The target was an HTH TetR-type domain-containing protein, with the sequence: MKITKAQSLANRAHIVETASELFRERGYDGVGVAELMAAAGFTQGGFYKHFGSKADLMAEAAANSLSRSLTSSEGLDVAEFIDLYVSRDHRDGRGSGCTMAALCGDAARQSDELKATFASGVERTLATLEEKYKTRQDAPPDGVRAKMIDMLAHAIGAVMLSRACPDDSSLADEILEVCHAEIIASLPLSLDREPQGNT

The starting binder was a 118-residue nanobody (VHH), with the sequence: EVQLVESGGGLVQPGGSLTLSCAASGFTFSSYLMAWYRQAPGKKRELVAAITPSGRIAYMDSVKGRFTISRDNAKNSVYLQMNSLRAEDTAVYYCARRKWFFEPPISWGQGTLVTVSS

Predicted complex (target, then binder):
Amino acid sequence: MKITKAQSLANRAHIVETASELFRERGYDGVGVAELMAAAGFTQGGFYKHFGSKADLMAEAAANSLSRSLTSSEGLDVAEFIDLYVSRDHRDGRGSGCTMAALCGDAARQSDELKATFASGVERTLATLEEKYKTRQDAPPDGVRAKMIDMLAHAIGAVMLSRACPDDSSLADEILEVCHAEIIASLPLSLDREPQGNT
Amino acid sequence: EVQLVESGGGLVQPGGSLTLSCAASGFTFSSYLMAWYRQAPGKKRELVAAITPSGRIAYMDSVKGRFTISRDNAKNSVYLQMNSLRAEDTAVYYCARRKWFFEPPISWGQGTLVTVSS
Repeated sequence: MKITKAQSLANRAHIVETASELFRERGYDGVGVAELMAAAGFTQGGFYKHFGSKADLMAEAAANSLSRSLTSSEGLDVAEFIDLYVSRDHRDGRGSGCTMAALCGDAARQSDELKATFASGVERTLATLEEKYKTRQDAPPDGVRAKMIDMLAHAIGAVMLSRACPDDSSLADEILEVCHAEIIASLPLSLDREPQGNT
Repeated sequence: EVQLVESGGGLVQPGGSLTLSCAASGFTFSSYLMAWYRQAPGKKRELVAAITPSGRIAYMDSVKGRFTISRDNAKNSVYLQMNSLRAEDTAVYYCARRKWFFEPPISWGQGTLVTVSS
């Protein structure tokens, strides 16, 4: 049966979104093409109508989810970003969370093309964090990029280490609590963030 | 079928208050991040406030200290208390469901109009 170009593009986008979630949940090597297509509601044969290989899908899924992170965080400052990022909710929600935290370790063992996709996503994320940070400062200090690199690496590391612990482990919680506190303490406070009363 | 039904919008003078409500059905409410968005005429829809399953909250800067988001998991409801309203708060307000902060909303309500005018 012949489908429209619009329906074909929508089907393709749905496969990419489904794959993104499964890759984050199970790692790149933990999910096969047949399983991805079944989860998206299509036959395995339909895969090659849209993609040349699993590697092509992996790269597109990473580019899509990394780009979407930027849009989804619009309107929040750096401290609010960290509050949501270094949290039990994020730790426990791997499949719906950040692609960097879920897959940067996996990506290190993949093709140069996928690594380039991740590097591009990291650059865009840093630019967004720098902008959030500068917007909150009357006279932004030098070294904002260095601070955002350090903060992002720290936040990712905290989530990854916490996820490596058993789900009911007190260490899983301790890692998140300690790292959250340390990251927040490293950020300069703006004047309009000082408490003026009860919470 | 997933449904998000907003209520509580209306006309209010500057400095006034409104409470918006969103009644949710058709999904496991307590498992999702819930959010309020708004869209003024001719502008992009923008995040106003978000609340996670565990109760962590984020607000856009322009509403901090004036707006309060809350959820009642027993009633499958999310609320937005809006105080000290300003003309720039005039918009259609939408309830939204998200899996997490880093993914776009997956469900939207129909919206409720809030008009702040003197």

The site was largely helical, with hydrophobic target residues such as Phe81, Leu84 and Tyr85 lying among charged ones. The binder's CDR3 reached these through Phe101 and Phe102, while its CDR2 met target Glu80, Ser87 and Asp89. Numbering runs sequentially along each chain and follows no antibody scheme. All structures and outcomes were computed predictions, not laboratory measurements.

In round 1, phenylalanine in place of Trp100 in CDR3 ranked higher and gave the new working design. Tryptophan had rested against target Asp89, His90, Ser96 and Gly97, and the smaller ring kept Asp89 and His90. Among other shifts, binder Ala58 reached target Glu80 and binder Glu103 gained a salt bridge to target Arg68, so the benefit may have come from a resettling of the interface.

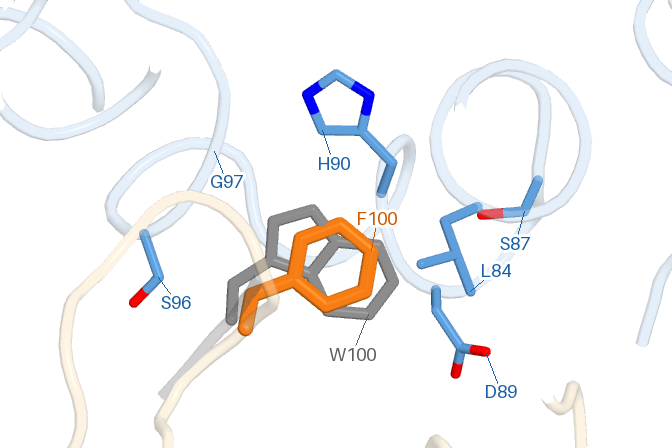
Phenylalanine (orange) in place of Trp100 (gray), with target residues including Asp89, His90, Ser96 and Gly97 in blue. Only one of the repeated predictions is pictured each time, with dashes for its possible hydrogen bonds; a bond that most other predictions lack is treated as absent in the text.

Round 2 put leucine in place of Phe101, which was predicted to be tolerated but left the working design unchanged. Leucine kept the ring's contacts with target Phe81 and Leu84 and lost Tyr85, while binder Ala58 gained contact with target Leu84. A nonaromatic hydrophobic side chain apparently sufficed here.

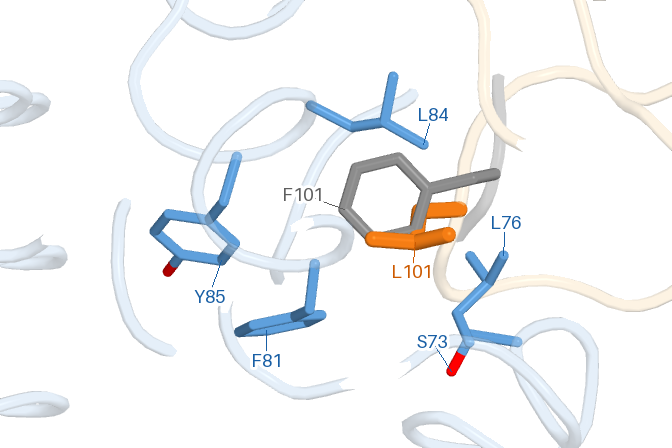
Leucine in place of Phe101, with target Phe81, Leu84 and Tyr85.

Round 3 combined asparagine in place of Arg56, threonine in place of Tyr59 and arginine in place of Glu103, and ranked far lower. The original residues had hydrogen-bonded to target Asp83 and Glu80 and formed salt bridges with target Arg24 and Arg68. The variant could not be placed reliably. Repulsion between arginines was plausible, but no single mutation could be blamed.

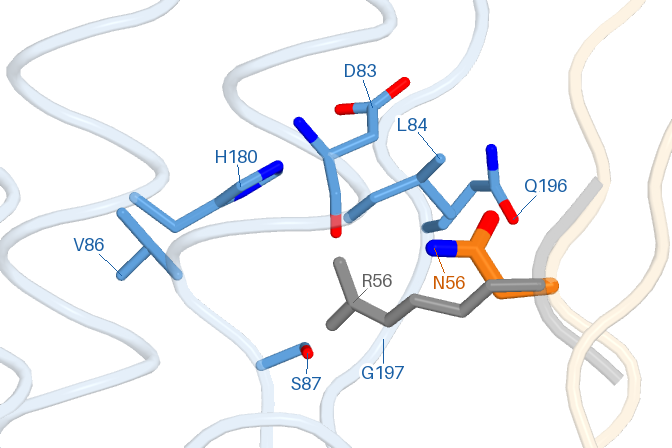
Asparagine in place of Arg56, overlaid on the earlier pose, with target Asp83 and Ser87.

With asparagine in place of Arg56 and tryptophan in place of Phe102, the modelled interaction got much weaker in round 4. Binder Arg56 had bonded to the backbone of target Asp83, and binder Phe102 had nestled among target Ser69, Tyr85, Gly97 and Cys98. No dependable arrangement emerged, leaving both a lost bond and an oversized ring as possible causes.

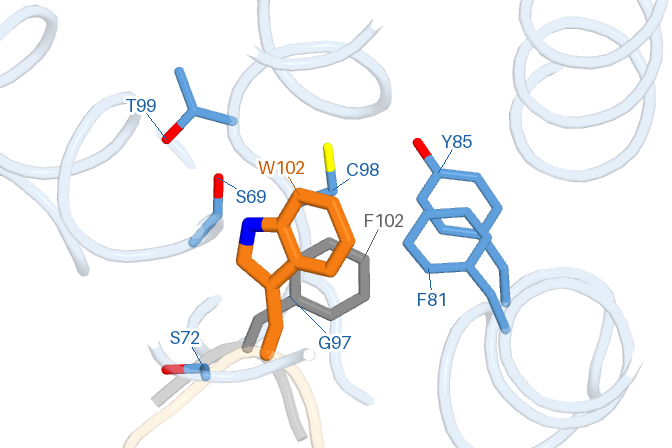
Tryptophan in place of Phe102, with target Ser69, Tyr85, Gly97 and Cys98.

Asparagine in place of Glu103 decreased predicted affinity in round 5. The neutral amide lay against target Ser96 and gave up the salt bridges to target Arg24 and Arg68. Those attractions seemed to outweigh any repulsion between the glutamate and nearby target Glu17.

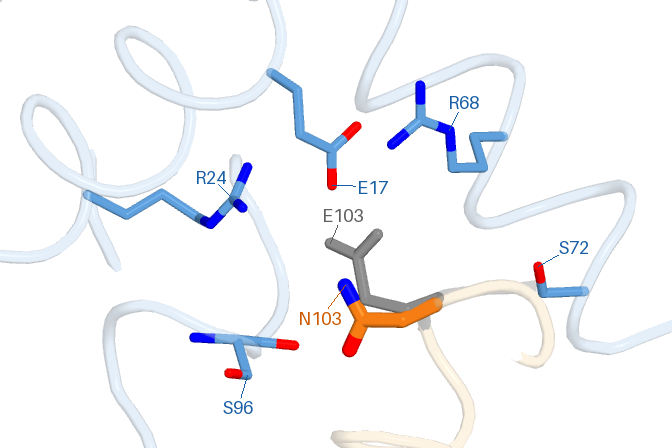
Asparagine in place of Glu103, with target Glu17, Arg24, Arg68 and Ser96.

Round 6 introduced tyrosine in place of Arg56, glutamine in place of Ala58 and leucine in place of Phe102, a set predicted to be severely damaging. Binder Ala58 had sat against target Glu80, so larger CDR2 residues may have crowded that surface, while leucine may have underfilled the space beside target Tyr85. The predicted structure was too uncertain to decide.

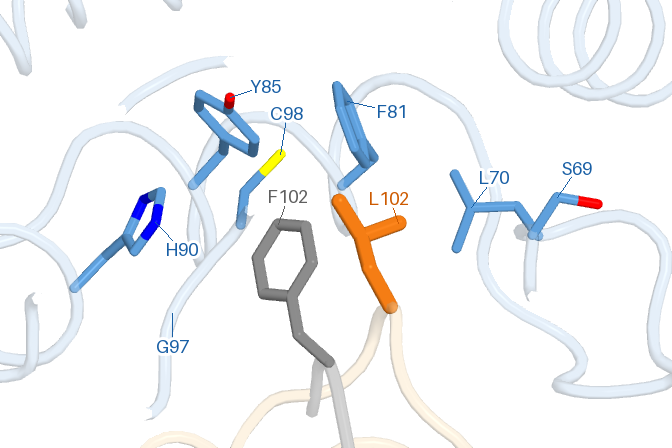
Leucine in place of Phe102, with target Ser69, Phe81, Tyr85 and Cys98.

In round 7, leucine in place of Phe100 together with tyrosine in place of Phe102 ranked far lower. The pair removed the ring lying on target Asp89 and His90 and added a hydroxyl to the ring beside target Tyr85 and Cys98. Either could have disturbed packing, but the variant had no trustworthy placement.

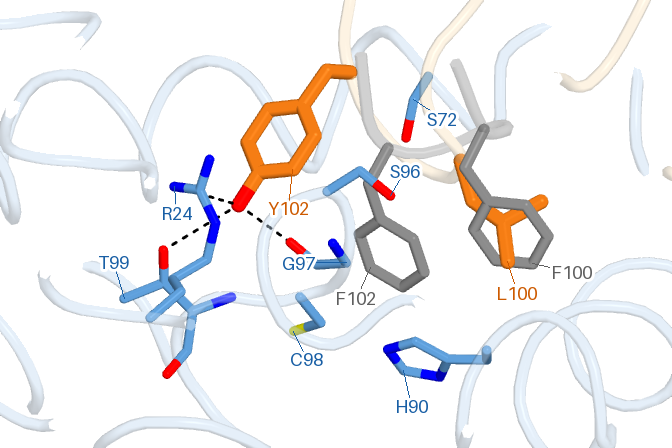
Leucine in place of Phe100 and tyrosine in place of Phe102, with target His90, Gly97 and Cys98.

Round 8 paired serine in place of Pro53 with leucine in place of Phe101; predicted affinity increased, and both entered the working design. Proline had only grazed target Asp89, whereas serine hydrogen-bonded to it. Leucine again contacted target Phe81 and Leu84. Because leucine alone had been neutral, the gain probably came from serine, whose hydroxyl suits a carboxylate.

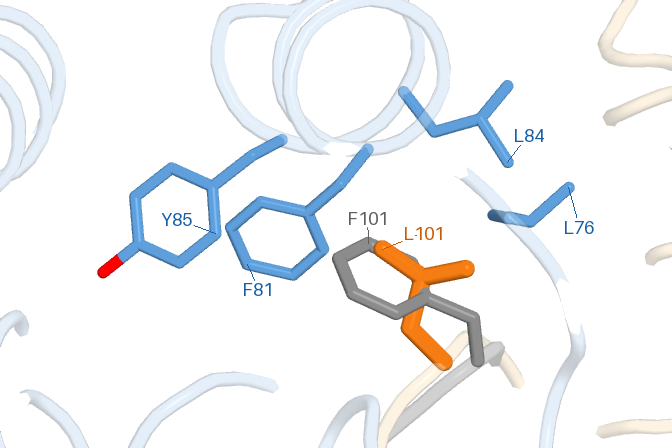
Leucine in place of Phe101, with target Leu76, Phe81, Leu84 and Tyr85.

Asparagine in place of Thr52, glycine in place of Ser54 and leucine in place of Arg56 made the modelled interaction far weaker in round 9. The threonine and serine had hydrogen-bonded to target Asp89, and the arginine to the backbone of target Asp83. Stripping these donors from CDR2 was a likely cause, although the new contacts could not be established.

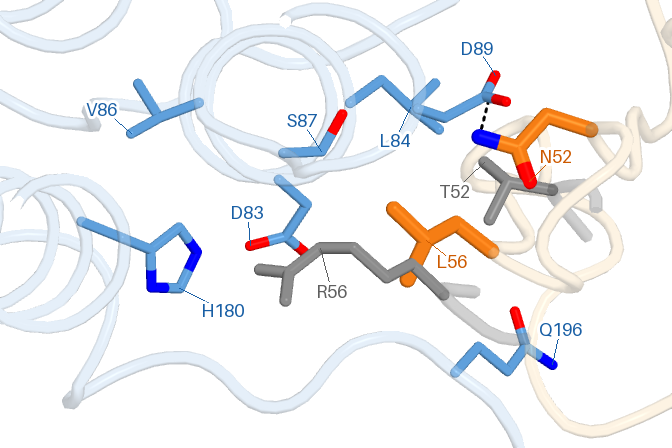
Asparagine in place of Thr52 and leucine in place of Arg56, with target Asp83, Ser87 and Asp89.

Round 10 tested histidine in place of Lys99, and predicted affinity decreased sharply. Lysine had formed a salt bridge with target Glu21, which the shorter, mostly neutral histidine probably could not sustain. The binder's position became uncertain.

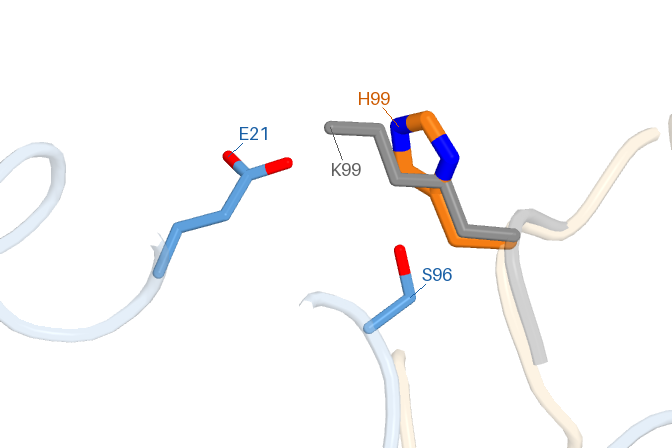
Histidine in place of Lys99, overlaid on the earlier pose, with target Glu21 and Ser96.

In round 11, tyrosine in place of Ser53 with leucine in place of Ile57 was predicted to be highly damaging. The serine had bonded to target Asp89, and the isoleucine's backbone to target Gln196. A bulky ring may not have fitted beside that aspartate, but the mutations were not separated and no reliable complex was obtained.

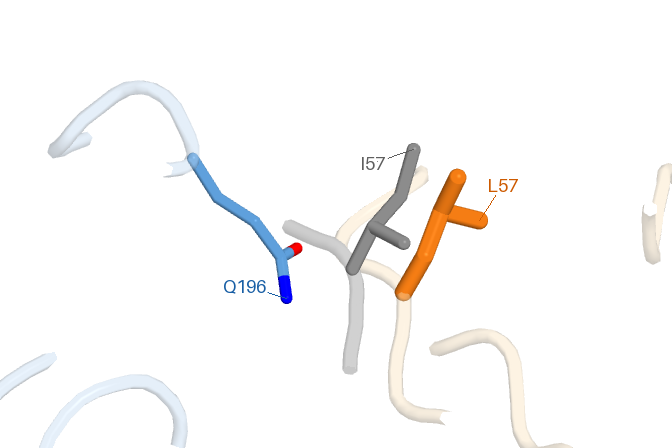
Leucine in place of Ile57, with target Gln196.

Glycine in place of Glu103 ranked far lower in round 12. The salt bridge to target Arg24 disappeared, and the binder adopted a different pose in which glycine merely brushed target Ser96, Gly97 and Cys98. As with asparagine, lost charge probably mattered, perhaps compounded by a more flexible loop.

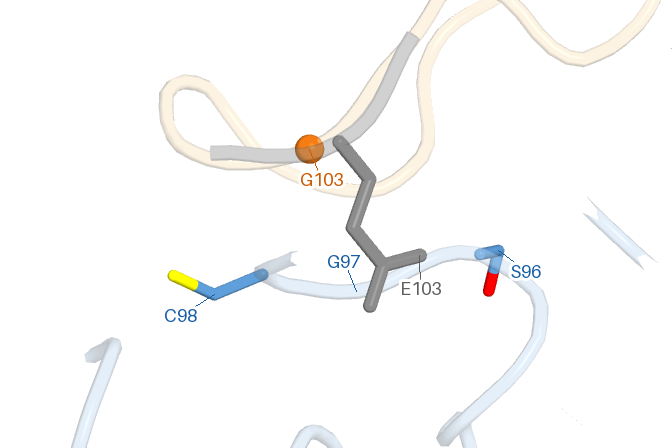
Glycine in place of Glu103, with the earlier binder overlaid on the new pose beside target Ser96, Gly97 and Cys98.

Round 13 put threonine in place of Ile57; the modelled interaction got stronger, and the mutation was carried forward. The backbone hydrogen bond to target Gln196 was lost, and threonine made only glancing contact with target Glu80 and Leu84. These contacts did not explain the gain.

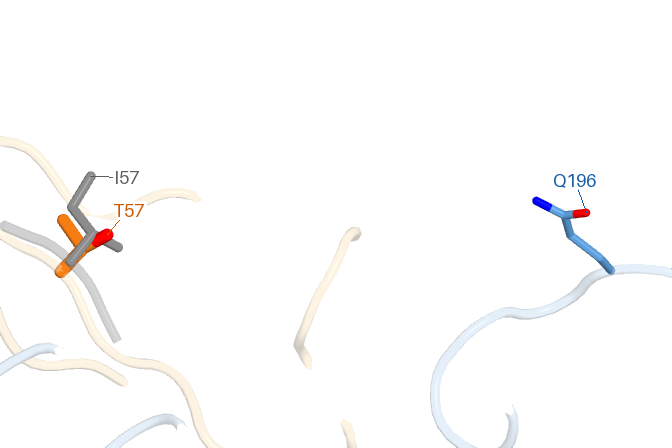
Threonine in place of Ile57, with target Gln196.

With asparagine in place of Phe102, predicted affinity decreased steeply in round 14. The ring had been surrounded by target Ser69, Phe81, Tyr85, His90, Gly97 and Cys98. A small polar amide presumably could not fill this partly aromatic pocket, and the variant found no well-defined position.

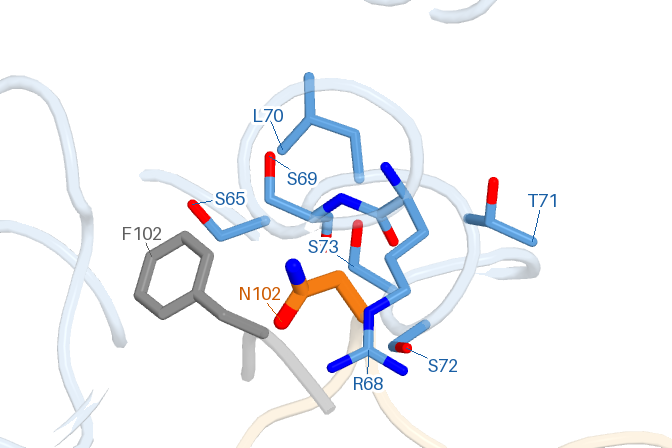
Asparagine in place of Phe102, overlaid on the earlier pose, with target Arg68, Ser69 and Ser72.

Round 15 combined arginine in place of Tyr59, glutamine in place of Arg98 and glutamate in place of Ile106; it ranked higher and became the working design. Binder Arg59 kept the backbone hydrogen bond to target Glu80, adding a salt bridge to it and a bond between its own backbone and that of target Asp77. Binder Asp61 gained bonds to target Gly75 and Lys132, although binder Lys64 lost its salt bridge to target Glu80. Neither new CDR3 residue touched the target consistently.

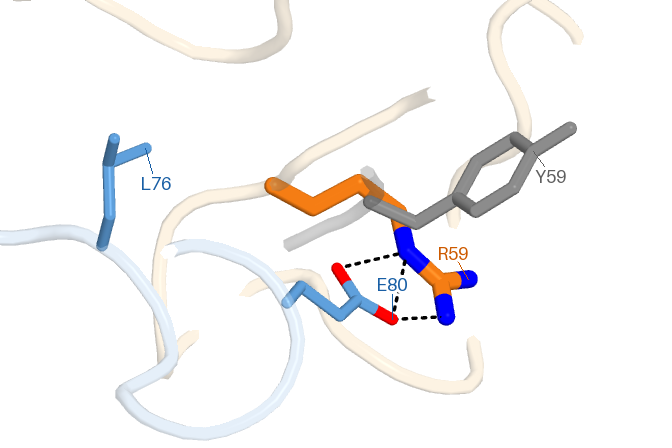
Arginine in place of Tyr59, with target Leu76 and Glu80.

In round 16, tyrosine in place of Arg59 made the modelled interaction much weaker, so arginine stayed. Tyrosine only skimmed target Gly75, Leu76 and Glu80, and binder Asp61 lost its salt bridge to target Lys132. This reversal isolated position 59, suggesting that a positive charge beside the acidic patch drove the preceding gain.

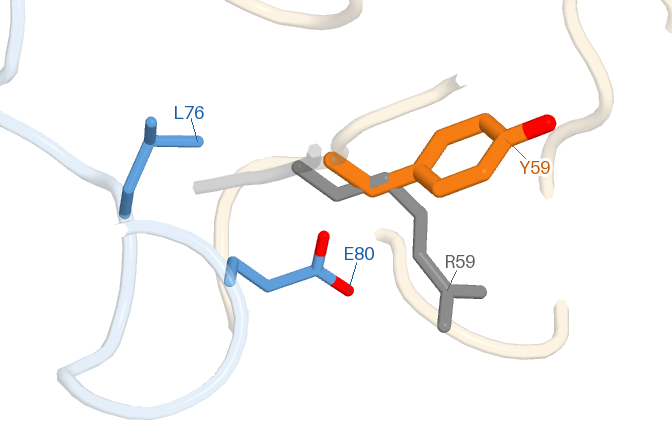
Tyrosine in place of Arg59, with target Leu76 and Glu80.

The best design overall came from round 15 and carried Ser53, Thr57, Arg59, Gln98, Phe100, Leu101 and Glu106. It ranked far higher than the start, with a confidently predicted interface. Its sequence was: EVQLVESGGGLVQPGGSLTLSCAASGFTFSSYLMAWYRQAPGKKRELVAAITSSGRTARMDSVKGRFTISRDNAKNSVYLQMNSLRAEDTAVYYCARQKFLFEPPESWGQGTLVTVSS

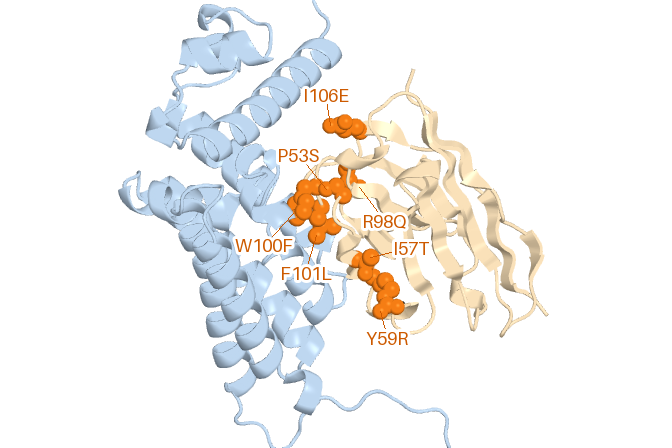
The final complex, with the target in pale blue, the binder in pale orange and side chains that differ from the start as orange spheres.

Overall, the predictions favored a hydrophobic CDR3 tip flanked by matched charges. That meant phenylalanine at binder position 100 against target His90, leucine or phenylalanine at 101 against target Phe81, and phenylalanine at 102 beside target Tyr85 and Cys98. On either side, binder Lys99 paired with target Glu21 and binder Glu103 with target Arg24. In CDR2, they favored small hydroxyl residues at 52 to 54 near target Asp89, threonine at 57, and arginine at 59 facing target Glu80. The clearest changes to avoid were removing the charge at binder position 59, 99 or 103 and placing a small polar residue at 102. Other replacements of Phe102, and all those of Arg56, also ranked far lower, but were tested only alongside other mutations.